Designing a minibinder against ribosomal protein S18-alanine N-acetyltransferase

The target was ribosomal protein S18-alanine N-acetyltransferase from a Clostridiaceae bacterium.

Target sequence: MNADHQAAKPDLTIRPANPGDLPVLAELEKDGSGLPWSLQSLAQDLATNPAARYWVACGPDGRPAAYLACHVVLDEADLVNLVVCSEQRRRGIGRRLLVHAQAQLKADGVHKLFLDVREHNEPALRLYRESGFREVGRRAAYYGDTGETAIIMLKEFRQNDDSIG

Starting binder: DEEEKRPYKRFMRIYLKYSIKTVIKANKYTPEDLEDPEKVKKLREKVKEAFKEYPKKKFKPPNGLSEEVLEDLLDSIEEYKDYFIEELKR

Folding the sequences together gives this model.
Amino acid sequence: MNADHQAAKPDLTIRPANPGDLPVLAELEKDGSGLPWSLQSLAQDLATNPAARYWVACGPDGRPAAYLACHVVLDEADLVNLVVCSEQRRRGIGRRLLVHAQAQLKADGVHKLFLDVREHNEPALRLYRESGFREVGRRAAYYGDTGETAIIMLKEFRQNDDSIG
Amino acid sequence: DEEEKRPYKRFMRIYLKYSIKTVIKANKYTPEDLEDPEKVKKLREKVKEAFKEYPKKKFKPPNGLSEEVLEDLLDSIEEYKDYFIEELKR
Repeated sequence: MNADHQAAKPDLTIRPANPGDLPVLAELEKDGSGLPWSLQSLAQDLATNPAARYWVACGPDGRPAAYLACHVVLDEADLVNLVVCSEQRRRGIGRRLLVHAQAQLKADGVHKLFLDVREHNEPALRLYRESGFREVGRRAAYYGDTGETAIIMLKEFRQNDDSIG
Repeated sequence: DEEEKRPYKRFMRIYLKYSIKTVIKANKYTPEDLEDPEKVKKLREKVKEAFKEYPKKKFKPPNGLSEEVLEDLLDSIEEYKDYFIEELKR
């Protein structure tokens, strides 16, 4: 029962961020981060960093519920932030943003995507492992709020991914 | 302030990884060399010199690149050691 329910589209739209999104991005940071970026830092990165790539996931009202930011240099990228509004967590929004970003990065010629994640953030670690990331390093005592170690993870986009074989 | 500098440090680490890979290859470091503390000290000095030139050509931080920030960024050699070893074995 629910054959017509699988046709229901997700109630999110994913698009590149724009400067008008900045106040909402700053709100997401305060809601979801122990070490939030300021509005000024977000604005500077989005507006002046040619390496920056930002995407938002918007609900039916067009308001961002989540965002993902990357920095790209040559064929490598670093996932800088993936933040989901606390009321919308565990609905797959982070995974959808991550899938979208990877497709865009691969299309731009990126072959390697790095990220840092708190060693005790089990939901994020599970997401990244399921998405094909592996541990390649650690930064001891990296997070200033908790003293937590950062796990450095890498996903490689291979040439044969386009050929399925 | 550390929080104000954190996005800058992350951005600069991307560039630093390229400098590290370039110096490792140019000096023919082996995976075993990356386990040797004395050879890692020498690698750190070579990367420091290459990286100072690289930021000036491509990106200039607002307050310059203090010695303290540069040394923190150079910790990437050890933090990403397993990655660099993988790259050398390709």

Every structure and binding outcome here was predicted by computer rather than measured.

Variant 1. The binder received proline in place of Lys21 and valine in place of Glu87, which had formed salt bridges with the target's Glu76 and Lys112, respectively. With these mutations included, it was predicted to fall far short of the baseline, the best design so far. No reliable pose emerged. Lost charge pairs could be responsible, as could proline's tendency to break helices.

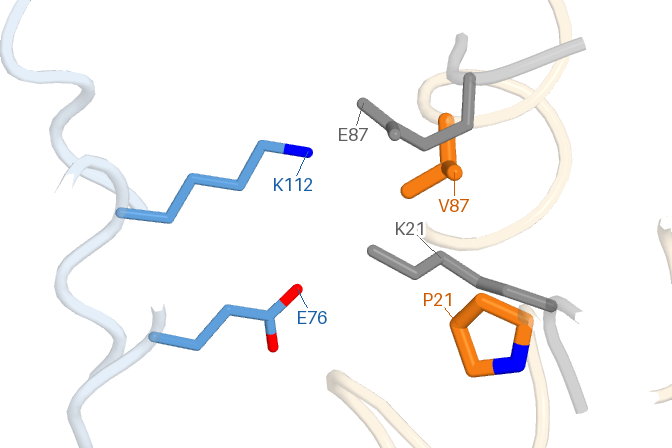
Proline at 21 and valine at 87 laid onto the earlier pose near Glu76 and Lys112, with old side chains gray, new ones orange and target residues blue. Only one of the repeated predictions is pictured each time, with dashes for its possible hydrogen bonds; the description keeps to bonds found in a majority of the models.

Variant 2. Glutamine went in place of Glu79, which had contacted the target's Arg138 backbone and paired with Arg139, and alanine in place of Arg90, which had paired with the target's Glu156. The predicted result was a large setback. The binder's placement became uncertain, perhaps because neither replacement could form a salt bridge.

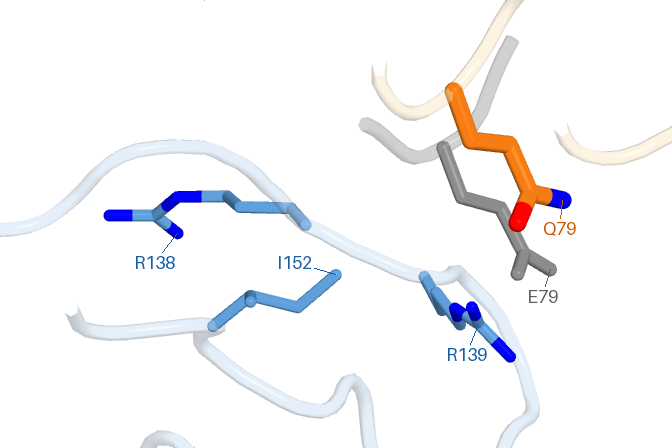
Glutamine in place of Glu79, with the target's Arg138, Arg139 and Ile152.

Variant 3. This variant had phenylalanine in place of Arg10 and methionine in place of Arg13. Arg10 had formed salt bridges with the target's Asp78 and Asp116, while Arg13 sat near the target's like-charged Arg139. The binder was now expected to bind less readily. Without a dependable pose, the loss could not be traced to either mutation.

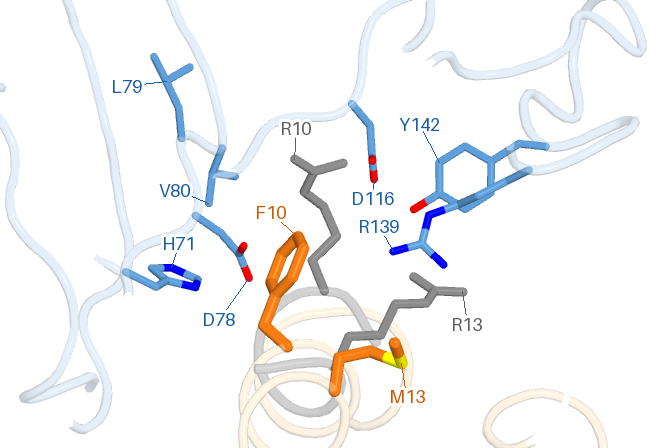
Phenylalanine at 10 and methionine at 13, with target residues including Asp78, Val80, Asp116 and Arg139.

Variant 4. Glutamate in place of Arg6 came with phenylalanine in place of Tyr80. Arg6 had only grazed the target's Leu35, Trp37 and Tyr142, whereas Tyr80 had rested against the target's Phe114, Arg139 and Ile152 and hydrogen-bonded to Arg139. Computed binding showed a large loss relative to the baseline. No convincing arrangement was found. Removing the tyrosine hydroxyl may have mattered, but so may the charge reversal.

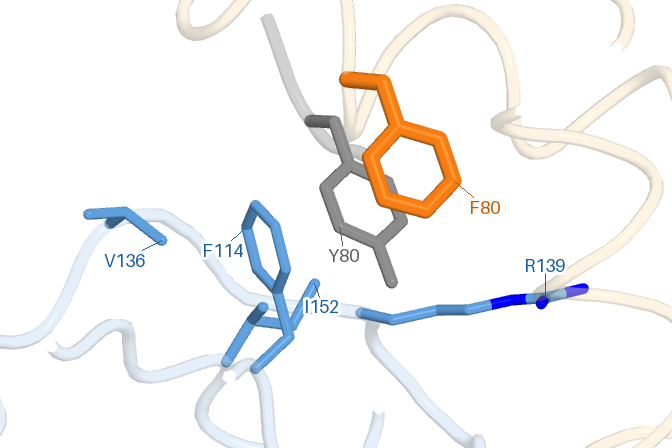
Phenylalanine in place of Tyr80, with the target's Phe114, Val136, Arg139 and Ile152.

Variant 5. Next came aspartate in place of Ile14, which had nestled against the target's His71, Val73 and Asp78, and valine in place of Glu79, the partner of the target's Arg139. Together they seemed to leave predicted affinity much lower. The pose was unresolved. An acid beside the target's Asp78 would plausibly be repelled, and valine offered Arg139 no charge.

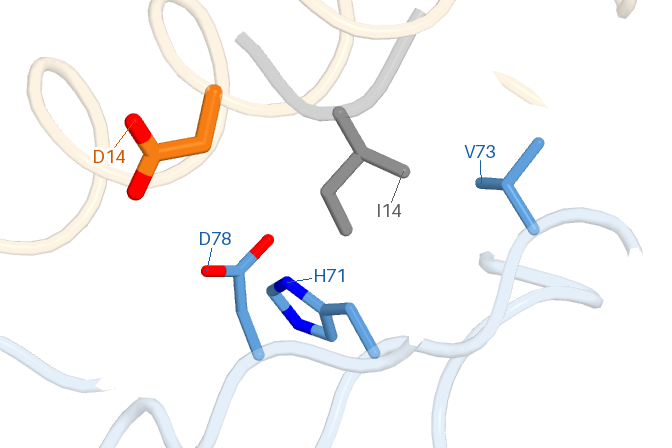
Aspartate in place of Ile14, with the target's His71, Val73 and Asp78.

Variant 6. The binder was altered by proline in place of Ile14, at that same patch, and glutamate in place of Lys39, which had no lasting target contact. Its modelled grip loosened sharply. No trustworthy complex formed. Proline may have bent the first helix and sacrificed isoleucine's packing, though the other mutation could have contributed.

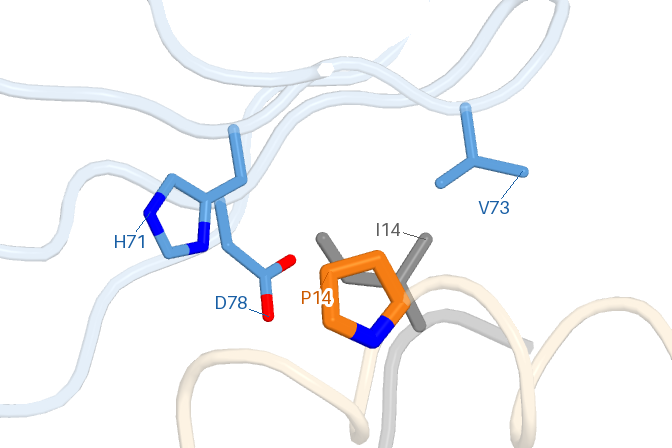
Proline in place of Ile14, with the target's His71, Val73 and Asp78.

Variant 7. The sole mutation was aspartate in place of Glu79, in the fourth helix beside the target's Arg138 and Arg139. With it, the binder was predicted to outbind the baseline, and it was carried forward. Asp79 kept the Arg139 salt bridge but dropped the backbone bond to Arg138. Elsewhere, the binder's Glu3 and Pro7 reached the target's Ser41, and its Arg6 bonded to the target's Leu35 backbone. The shorter acid may have let the whole binder settle more favorably.

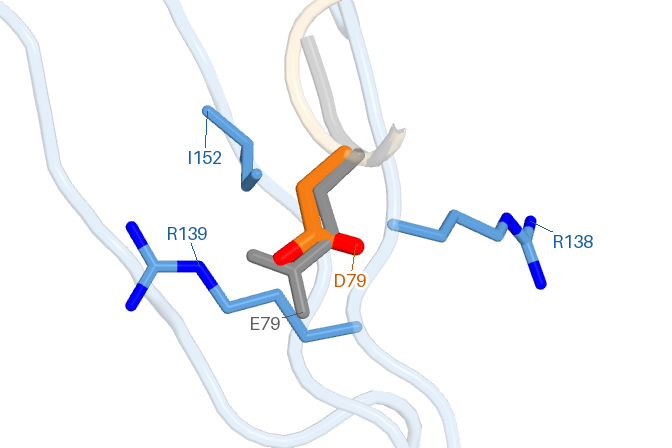
Aspartate in place of Glu79, with the target's Arg138, Arg139 and Ile152.

Variant 8. Histidine went in place of Pro7, which had lain against the target's Trp37, Ser41 and Asp45, and methionine in place of Glu87, the partner of the target's Lys112. In short, the prediction was a major setback. Of those contacts, His7 kept only Trp37, and Met87 made no stable ones. The first helix also traded several hydrogen bonds. Poorer packing, the missing salt bridge or both probably hurt.

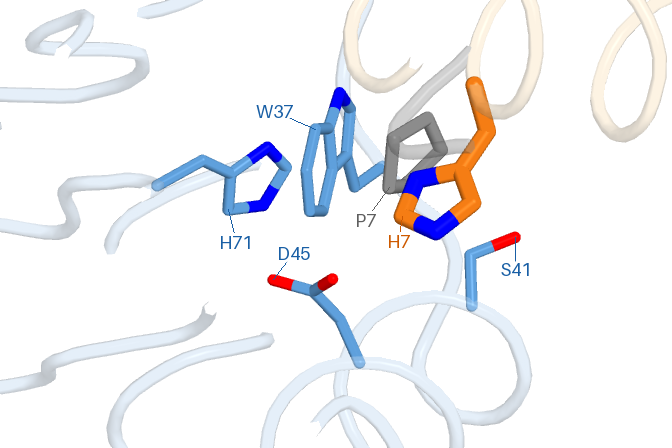
Histidine in place of Pro7, with the target's Trp37, Ser41, Asp45 and His71.

Variant 9. This variant carried lysine in place of Arg10 and arginine in place of Lys21. Arg10 had engaged the target's Leu79 backbone, Val80 and Asp116, and Lys21 the target's Glu76. The binder was computed to bind less readily. Arg21 preserved its salt bridge, but Lys10 retained only Val80, and the start of the helix lost touch with the target's Ser41. Lysine may have given up arginine's polar bonds without adding packing in return.

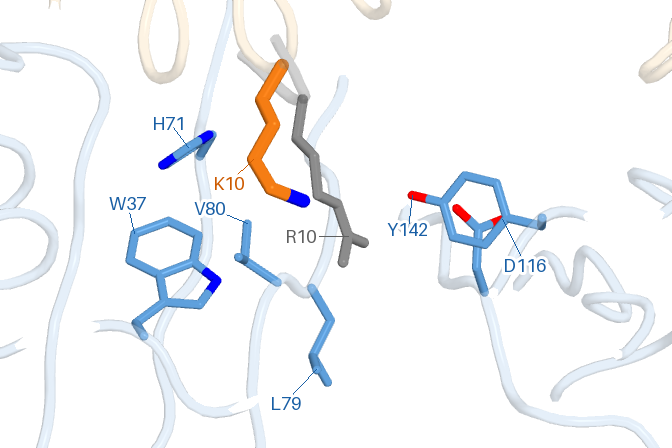
Lysine in place of Arg10, with target residues including Leu79, Val80 and Asp116.

Variant 10. Phenylalanine in place of Glu3 was combined with glutamine in place of Arg90. Glu3 had made a backbone hydrogen bond with the target's Ser41, and Arg90 a salt bridge with the target's Glu156. Modelled binding came out as a loss against the baseline. Phe3 merely brushed the target's Tyr142, and Gln90 found no regular partner, suggesting that both ends of the binder were less well anchored.

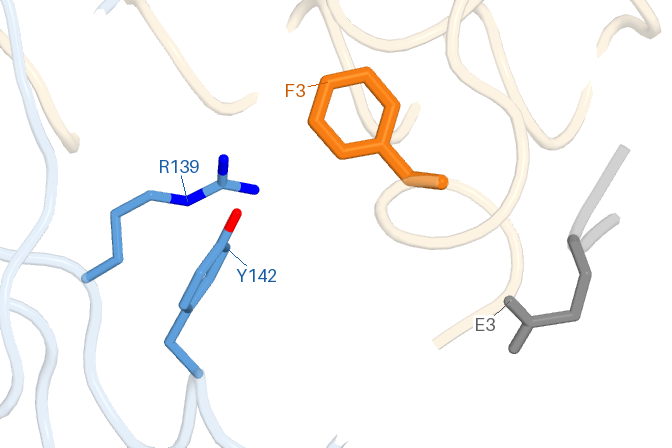
Phenylalanine in place of Glu3, with the old binder laid onto the new pose near the target's Arg139 and Tyr142.

Variant 11. Lysine went in place of Arg13 and asparagine in place of Asp79. Both old residues had sat by the target's Arg139, the first sharing its charge and the second pairing with it. The mutations appeared to leave computed affinity far lower. The binder had no clear placement. Asparagine resembles aspartate but is neutral, so the missing charge was a plausible cause, though it was not isolated.

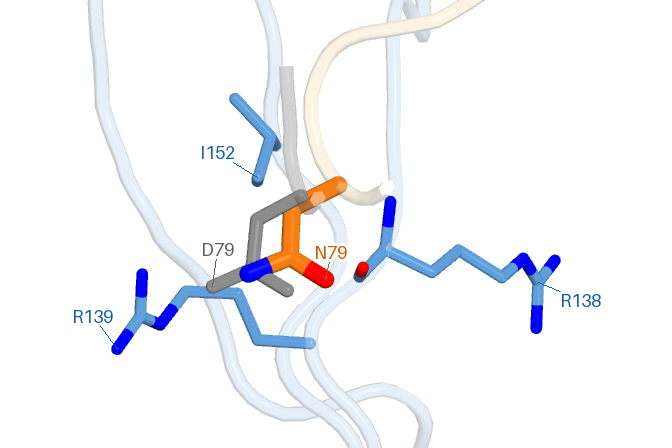
Asparagine in place of Asp79, with the target's Arg138, Arg139 and Ile152.

Variant 12. The binder was given methionine in place of Pro7, by the target's Trp37, Ser41 and Asp45, and leucine in place of Tyr18, which had touched the target's Leu74 and Glu76 and hydrogen-bonded to Asp75. Its predicted grip tightened, and both mutations joined the baseline. Met7 lay against Trp37 and Ser41, and Leu18 against the target's Val73 and Leu74. The binder's Glu3 gained a bond to the target's Ser38, while its Arg10 shifted from the target's Asp116 toward Trp37. Nonpolar packing may have outweighed the lost polar bonds, though neither mutation was tested alone.

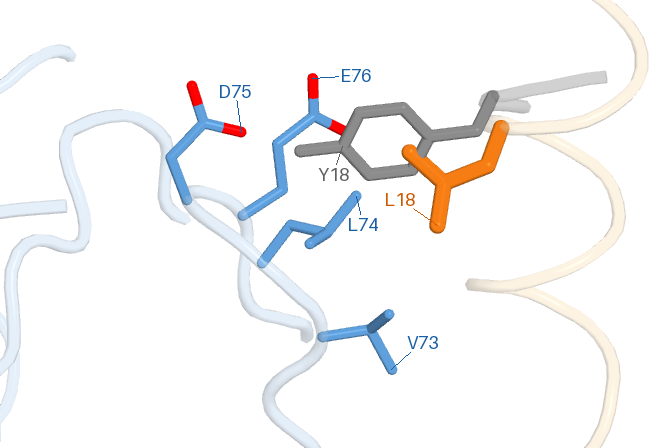
Leucine in place of Tyr18, with the target's Val73, Leu74, Asp75 and Glu76.

Variant 13. Glutamate in place of Asp79 came with alanine in place of Glu87. The old residues had paired with the target's Arg139 and Lys112, respectively. With both mutations, the binder was expected to underperform the baseline badly. No credible pose remained. Undoing variant 7 probably cost something, and losing the Lys112 salt bridge may have added to it.

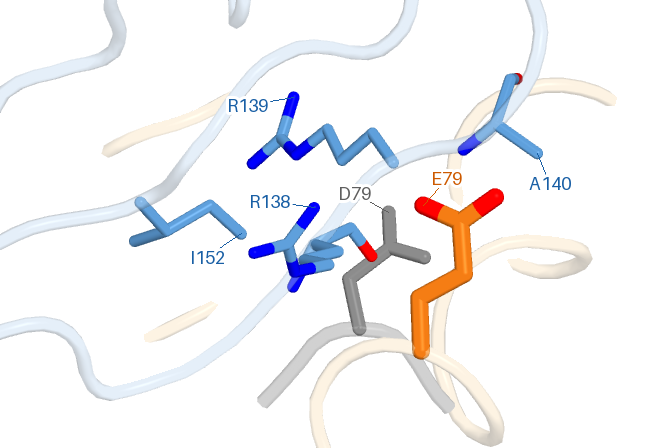
Glutamate in place of Asp79, laid onto the earlier pose near the target's Arg138, Arg139, Ala140 and Ile152.

Variant 14. Glutamate went in place of Ala50, a third-helix residue with no sustained target contact. The prediction amounted to a neutral change, so the baseline stayed. Glu50 also remained clear of the target, which likely explained the result, although the binder's Leu18 slipped off the target's Val73.

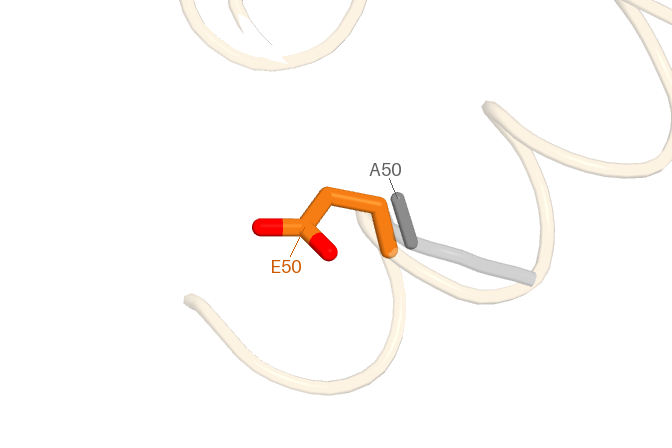
Glutamate in place of Ala50, with no target residue near enough to draw.

Variant 15. This variant had phenylalanine in place of Arg10 and threonine in place of Phe11. Arg10 had by now engaged the target's Trp37, Asp45, Tyr54, Val80 and Asn81, and Phe11 the target's Asp45 and His71. The binder was predicted to bind more readily, and both mutations were kept. Phe10 settled among the target's Trp37, His71, Leu79 and Val80, while Thr11 hydrogen-bonded to the target's Asn49 and His71. Phe10 had also appeared in the weaker variant 3, so its value seemed to depend on context. A smaller neighbor, the retained Arg13 or the intervening mutations might explain the difference.

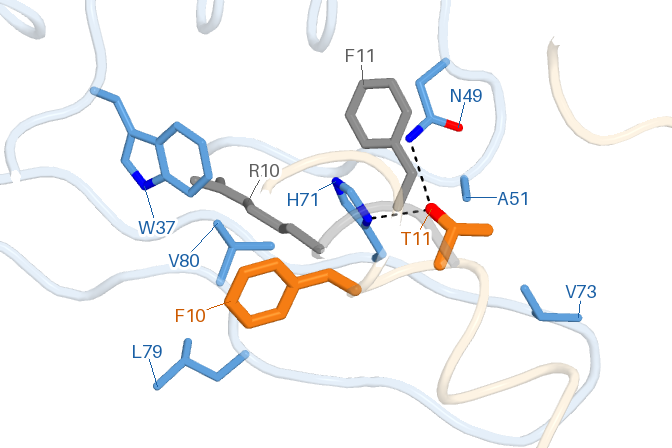
Phenylalanine at 10 and threonine at 11, with target residues including Trp37, Asn49, His71, Leu79 and Val80.

Variant 15 was the best design overall, predicted to bind far better than the start and with a confidently modelled interface. It carried Met7, Phe10, Thr11, Leu18 and Asp79.

Final binder: DEEEKRMYKFTMRIYLKLSIKTVIKANKYTPEDLEDPEKVKKLREKVKEAFKEYPKKKFKPPNGLSEEVLEDLLDSIEDYKDYFIEELKR

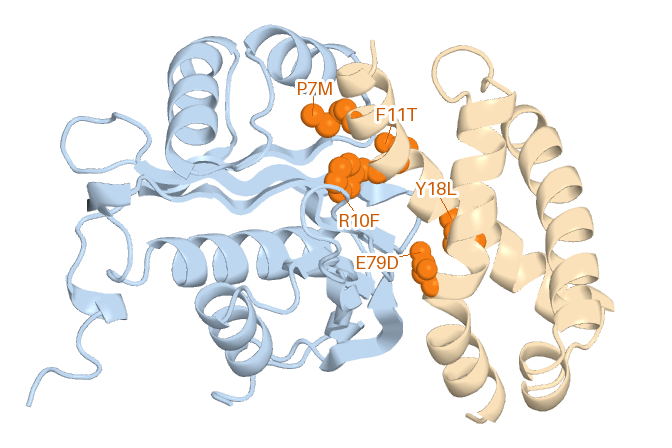
The final complex, with the target pale blue, the binder pale orange and side chains that differ from the start as orange spheres.

The predictions favored a nonpolar stripe along the binder's first helix: Met7 and Phe10 against the target's Trp37, His71 and Val80, then Ile14 and Leu18 around the target's Val73. Polar residues flanked it, with the binder's Glu3 bonding to the target's Ser38 and Ser41, its small Thr11 to Asn49 and His71, and its Arg13 to Asp78 and Asp116.

At the other end of the chain, they favored complementary charges. The clearest evidence was for a short acid at binder position 79, facing the target's Arg139. The binder's Glu86, Glu87 and Arg90 paired with the target's Arg134, Lys112 and Glu156, respectively, while its Tyr80 and Tyr83 supplied both packing and hydrogen bonds.

The predictions argued against neutralizing binder positions 79, 87 or 90, putting an acid at 14, or placing proline at 14 or 21. Each warning came from paired mutations, so the blame on any one position remains an inference.